Designing a minibinder against ribosome-binding factor A

The target is ribosome-binding factor A from Atribacterota.

Target sequence: MKSYRSQRLAELIKREIATMVLSDAADPRIKRMTITHVNITPDLKIARIFVTFPGNKNEVEESFQALLKASRFIRSHISQNIRIRYMPEIEFIYDTSLEKAYQVIDLINQIGRKNGS

Starting binder: GPTFPDALQEIYRKIAKLTKAQKREMRDAVRQLNADDLADGGLGGSAAYNAEMRAEIEAVLSQ

All structures and binding effects here are computed predictions, not experimental findings.

Step 1. E52P replaces a glutamate in binder helix 3 that has no lasting target contact. In a word, the prediction is better, and this becomes the incumbent. Pro52 makes no steady contact either, but binder Ile15 now meets target Ile108, and binder Ile57 meets target Ala101. The proline may shift how the helices sit, though the contacts don't settle it.

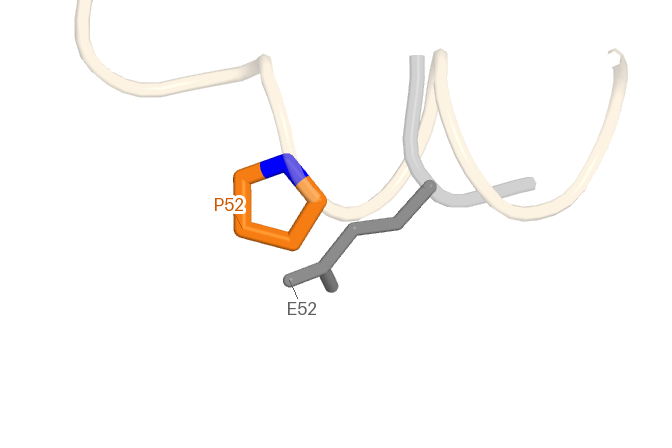
E52P, old side chain gray and new orange, with no target residue (blue in other close-ups) near enough to draw. These views use one predicted model apiece and draw its polar contacts as dashes; the text goes by what most predictions agree on, which may be fewer bonds.

Step 2. F4S removes a helix 1 ring that rests on target Ser97 and Ala101. As I see it, this is a large loss for predicted binding, so Phe4 stays. Serine only grazes target Ser97 and is probably too small and polar to cover this patch.

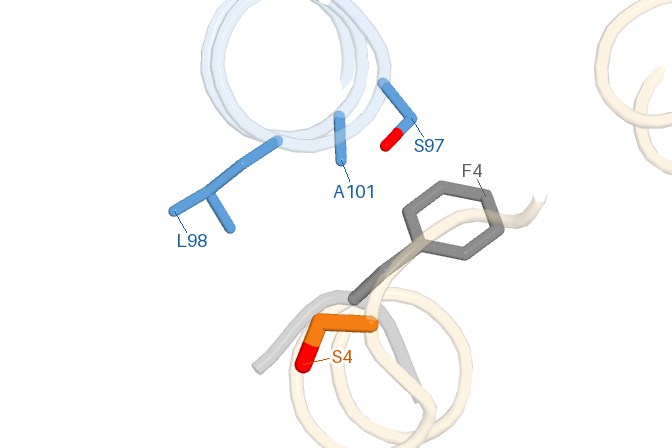
F4S with target Ser97, Leu98 and Ala101.

Step 3. E10D, Q22K and I57Y come together. Binder Glu10 lies on target Ile105, Gln22 hydrogen-bonds to the backbone of target Ile111, and Ile57 covers target Lys100, Ala101 and Val104. The set is predicted to underperform the incumbent and is dropped. Asp10 hardly reaches its partner, Lys22 bonds to the backbone of target Gly112 instead, and Tyr57 keeps only target Val104. Thinner packing may be the cause.

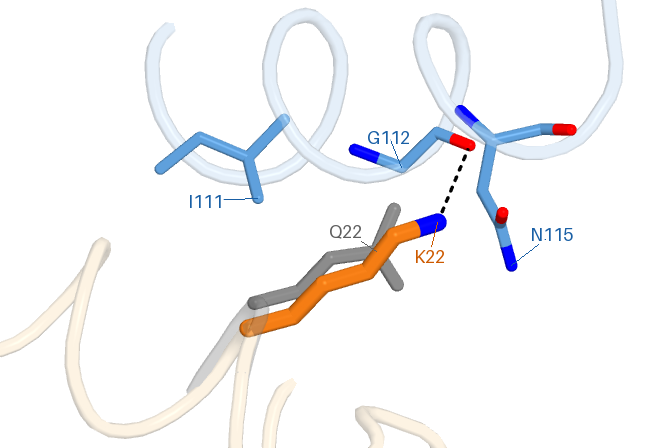
Q22K with target Ile111, Gly112 and Asn115.

Step 4. T3M alters a loop residue that brushes target Leu98, and I57N replaces the isoleucine on target Lys100, Ala101 and Val104. Swapped into the incumbent, the pair severely impairs modelled binding and is discarded. No reliable bound arrangement emerges. I suspect the polar amide on a greasy patch, but neither change is isolated.

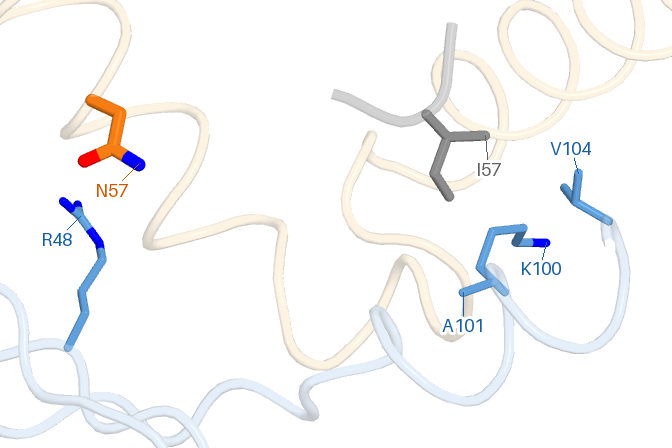
I57N laid onto the earlier pose, with target Arg48, Lys100, Ala101 and Val104.

Step 5. A7Y enlarges a helix 1 alanine that skims target Leu98, Ala101, Tyr102 and Ile105. Predicted binding drops, so Ala7 stays. The tyrosine packs more extensively and hydrogen-bonds to target Tyr102, but binder Pro2 loses that same residue. The bulk seems to displace existing contacts.

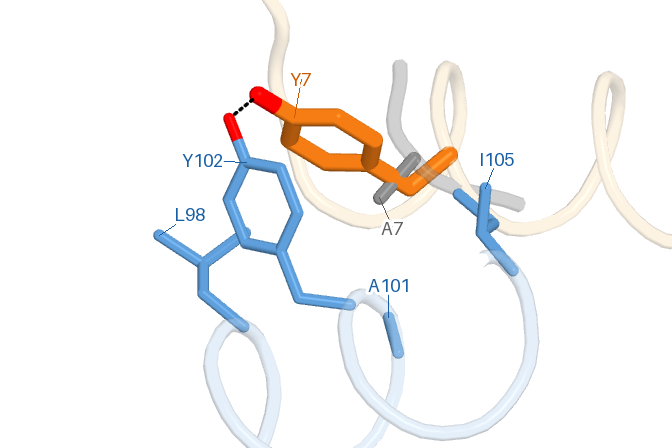
A7Y with target Leu98, Ala101, Tyr102 and Ile105.

Step 6. F4K, N50Y and M53Y replace two binder residues on target Ser97, Phe4 and Met53, along with Asn50, which bonds to the backbone of target Tyr94. The computed verdict is strongly detrimental, and the incumbent stands. Lys4 loses target Ala101, Tyr50 trades the hydrogen bond for packing, and Tyr53 scarcely meets the target. Given step 2, losing Phe4 could explain much of this.

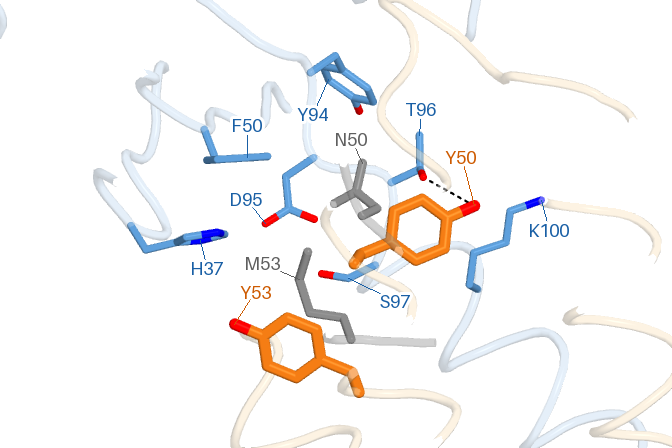
N50Y and M53Y with target residues including Tyr94, Thr96 and Ser97.

Step 7. Q22D, E25I and M26F alter three helix 2 residues around target Ile111. Gln22 bonds to its backbone, Glu25 also pairs with target Lys114, and Met26 also covers target Leu107 and Ile108. Summed up, the prediction is far worse, and none is kept. Phe26 adds target Val104 and Asp22 bonds to target Asn115, but losing the backbone bond and salt bridge may outweigh that.

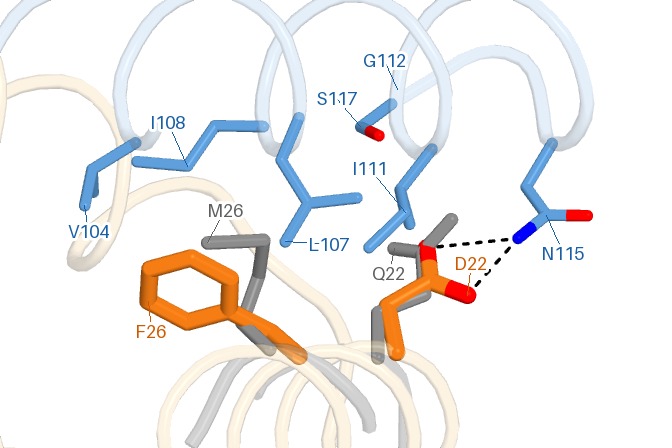
M26F and Q22D with target residues including Val104, Leu107, Ile111 and Asn115.

Step 8. I15L, R54Y and I57V change binder Ile15, which touches target Ile108; Arg54, which has no steady partner; and Ile57, which covers target Lys100, Ala101 and Val104. I read this as a gain for predicted binding, and all three enter the incumbent. Leu15 keeps its contact, while Val57 lets go and Tyr54 takes over target Val104. Binder Ala29 and Leu33 also reach target Leu107, so redistributed hydrophobic packing may be responsible.

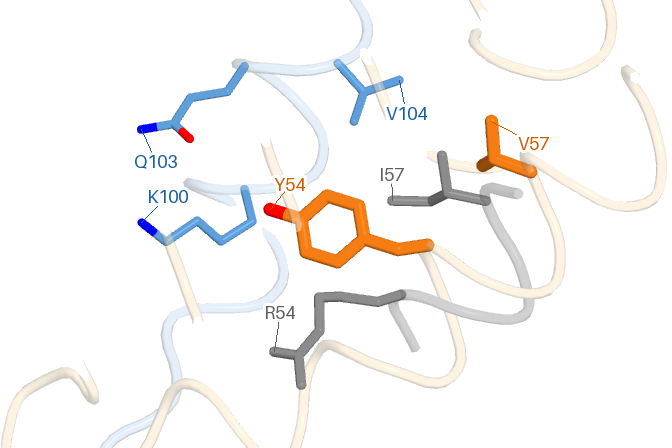
I57V and R54Y with target Lys100, Gln103 and Val104, the old binder laid onto the new pose.

Step 9. K14I replaces a lysine that lies along target Ile105 and Ile108 and bonds to target Asn109, while Y49Q removes a ring from target strand residues Arg48, Phe50 and Ile93. Against the incumbent, the pair is predicted to underperform and is set aside. Ile14 keeps the packing without the hydrogen bond. Gln49 bonds to the backbone of target Tyr94 but retains only Phe50 of the three strand residues. Either loss could matter.

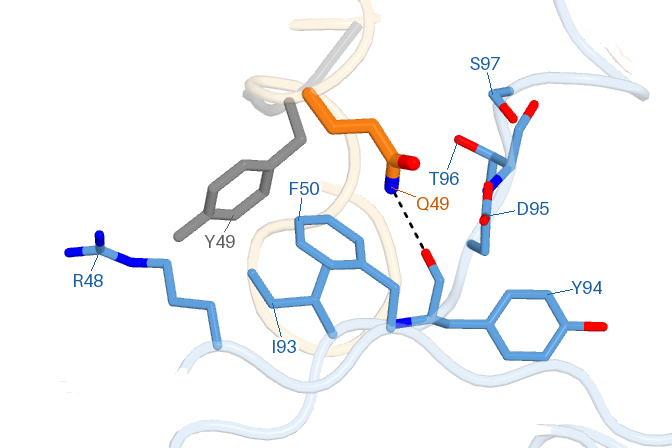
Y49Q with target residues including Arg48, Phe50, Ile93 and Tyr94.

Step 10. Y54N removes the ring from target Val104, and V57I restores isoleucine where valine has no steady contact. Swapped in, they boost predicted binding and give a new incumbent. Asn54 only brushes target Lys100, but Ile57 again spans target Lys100, Ala101 and Val104. Binder Asn34 and Ser46 gain hydrogen bonds to target Lys100 and the target Tyr94 backbone, respectively. The patch seems better filled from position 57 than from 54.

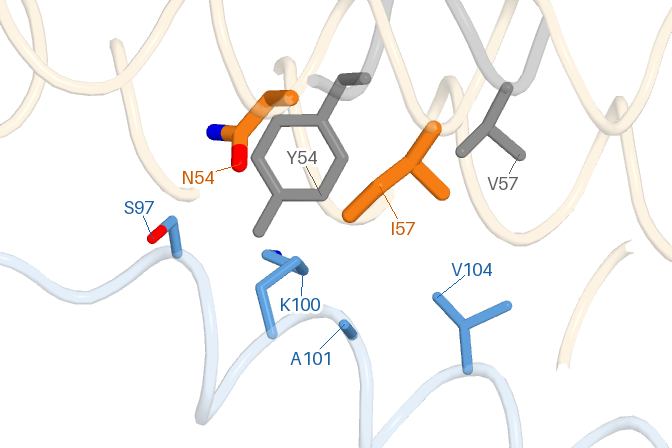
V57I and Y54N with target Ser97, Lys100, Ala101 and Val104, the old binder laid onto the new pose.

Step 11. G44S changes a loop glycine that grazes target Phe64, and I57L moves the branch point of the side chain just restored. Expected binding drops sharply, so neither stays. Leu57 holds only target Val104, Ser44 skims target Tyr94 and Thr96, and binder Leu43 leaves target Glu61 and Phe64. Both side-chain shape and loop geometry may contribute.

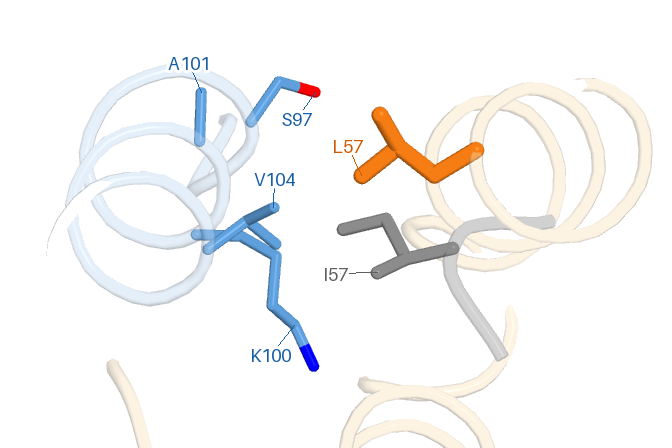
I57L with target Ser97, Lys100, Ala101 and Val104.

Step 12. M26W enlarges the methionine on target Leu107, Ile108 and Ile111, and D37E lengthens the acid paired with target Lys100. The modelled verdict is heavily detrimental, leaving the incumbent in place. The salt bridge survives and Trp26 adds target Val104, yet binder Ser46 loses target Tyr94 and Tyr49 loses target Arg48. A ring here may lever the binder out of position.

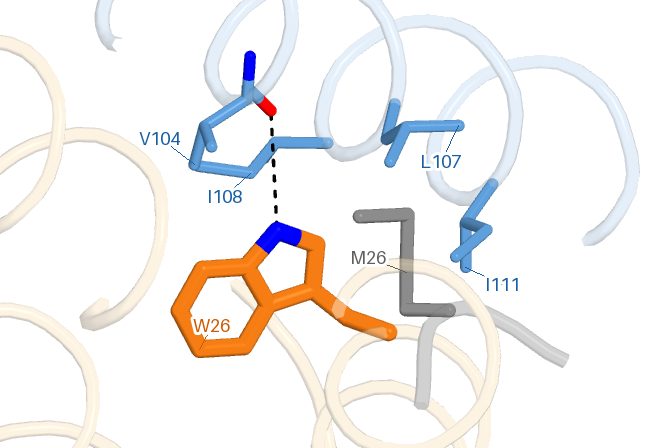
M26W with target Val104, Leu107, Ile108 and Ile111.

Step 13. I11K replaces the helix 1 isoleucine nestled among target Ala101, Val104, Ile105 and Ile108, and N34S shortens a hydrogen-bond partner of target Lys100. In short, the prediction is far worse, and both are dropped. The binder cannot be placed confidently. Burying a charge among hydrophobic residues is my main suspect.

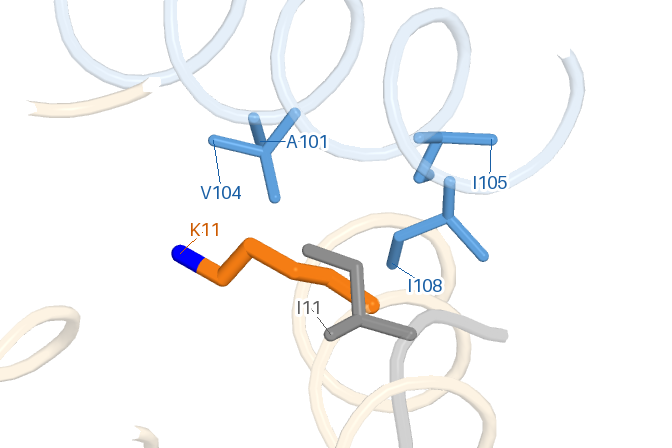
I11K with target Ala101, Val104, Ile105 and Ile108.

Step 14. L18A trims a loop leucine that leans on target Ile108. To my eye this is a loss for predicted binding, so Leu18 stays. Alanine makes no steady contact, and binder Leu15 also leaves target Ile108, suggesting that Leu18 supports the surrounding hydrophobic cluster.

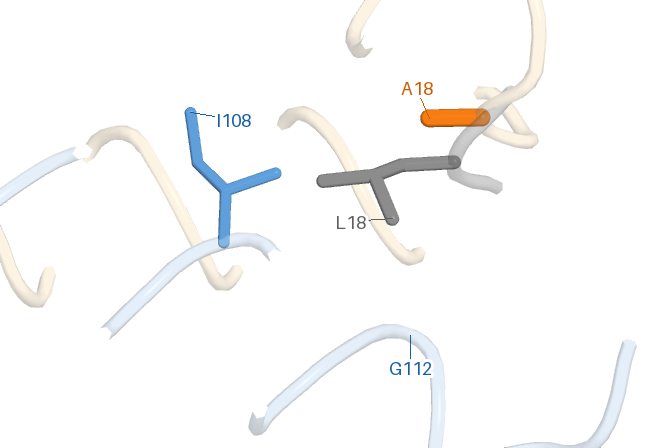
L18A with target Ile108 and Gly112.

Step 15. I11V takes one carbon from the side chain amid target Ala101, Val104, Ile105 and Ile108, while T19Y changes a loop residue with no steady partner. The pair is predicted to fall far below the incumbent and is discarded. With no dependable complex, there are no contacts to explain it. Valine may underfill the site, but Tyr19 could also be responsible.

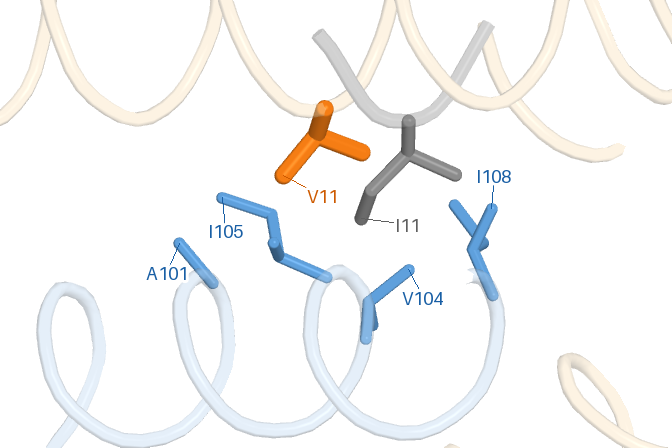
I11V with target Ala101, Val104, Ile105 and Ile108.

Step 16. A7R replaces the alanine against target Tyr102, and L43Y the loop leucine on target Glu61, Phe64 and Tyr94. Put into the incumbent, they impair computed binding and are not kept. Arg7 adds target Leu98, Ala101 and Ile105, and Tyr43 adds target Lys57 and Val60. Contacts only grow, so they don't explain the result.

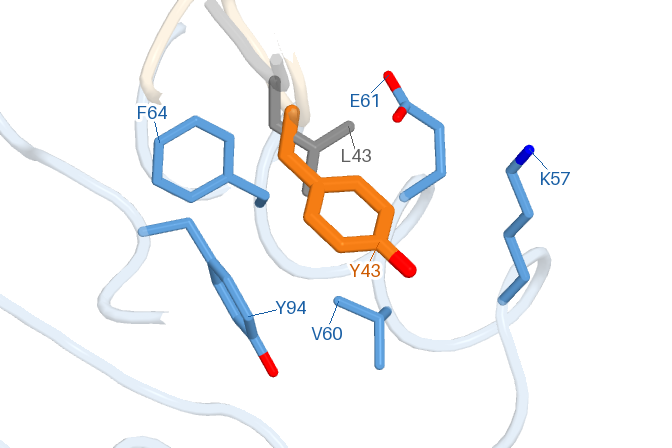
L43Y with target Lys57, Val60, Glu61, Phe64 and Tyr94.

Step 17. L43W alone replaces that same leucine on target Glu61, Phe64 and Tyr94. Predicted binding falls steeply, and Leu43 stays. Tryptophan also reaches target Lys57 and Val60, but binder Ser46 stops packing against target Tyr94 and Asn50 loses a bond to target Thr96. The large ring probably disturbs the start of helix 3.

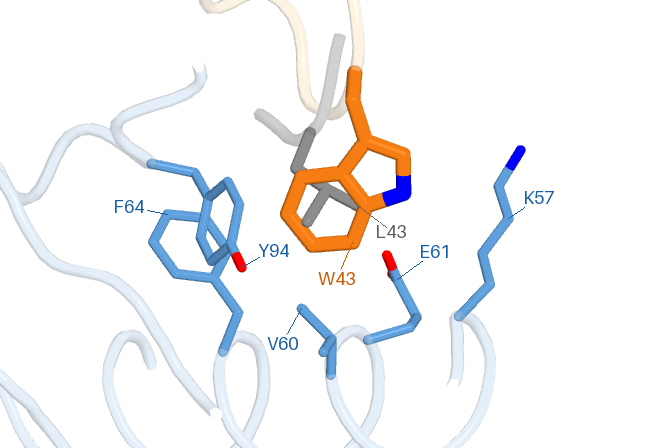
L43W with target Lys57, Val60, Glu61, Phe64 and Tyr94.

Step 18. T3Y and G44I enlarge loop residues that graze target Leu98 and Phe64, respectively. The predicted verdict is strongly detrimental, and the incumbent holds. Tyr3 reaches target Thr36 and His37, and Ile44 meets target Thr96, while binder Leu43 and Ser46 lose contacts with target Tyr94. As in step 11, the loop may need glycine's flexibility.

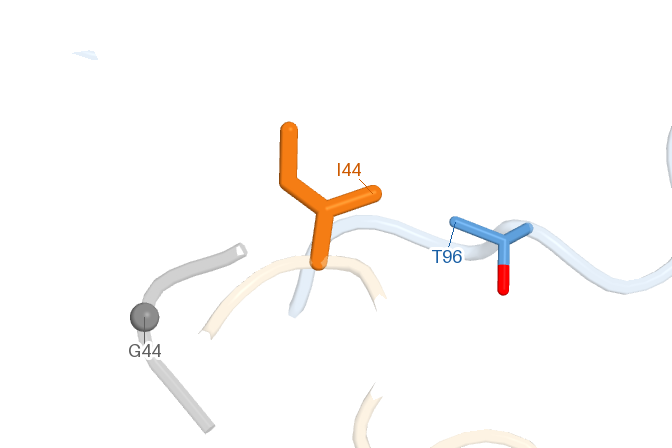
G44I with target Thr96, the old binder laid onto the new pose.

The best design comes from step 10. It differs from the start by I15L, E52P and R54N, and is predicted to bind far better, with a confidently modelled interface.

Final binder: GPTFPDALQEIYRKLAKLTKAQKREMRDAVRQLNADDLADGGLGGSAAYNAPMNAEIEAVLSQ

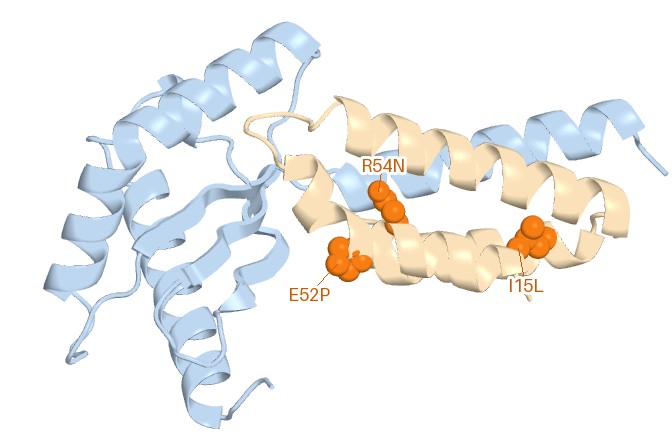
The final complex, target pale blue and binder pale orange, with side chains that differ from the start as orange spheres.

The predictions favor close-fitting aliphatic side chains along the target helix from Ala101 to Ile111: binder Ile11, Leu15, Leu18, Met26 and Ile57, flanked by aromatic Phe4 and small Ala7. Binder Tyr49 covers the target's strands, and Leu43 sits against target Phe64 and Tyr94. The favored design keeps polar links from binder Lys14 to target Asn109, Gln22 to the target Ile111 backbone, Asn34 and Asp37 to target Lys100, and Ser46 and Asn50 to the target Tyr94 backbone. Binder Pro52 appears to help indirectly.

Predictions for single changes argue against shrinking binder Phe4 or Leu18 and against large rings at positions 7 and 43. Combined changes suggest, less firmly, keeping binder Ile11 and Gly44, and avoiding rings at 26 and polar residues at 57. Extra contacts from a larger side chain often come with weaker predicted binding, so fit seems to matter more than bulk.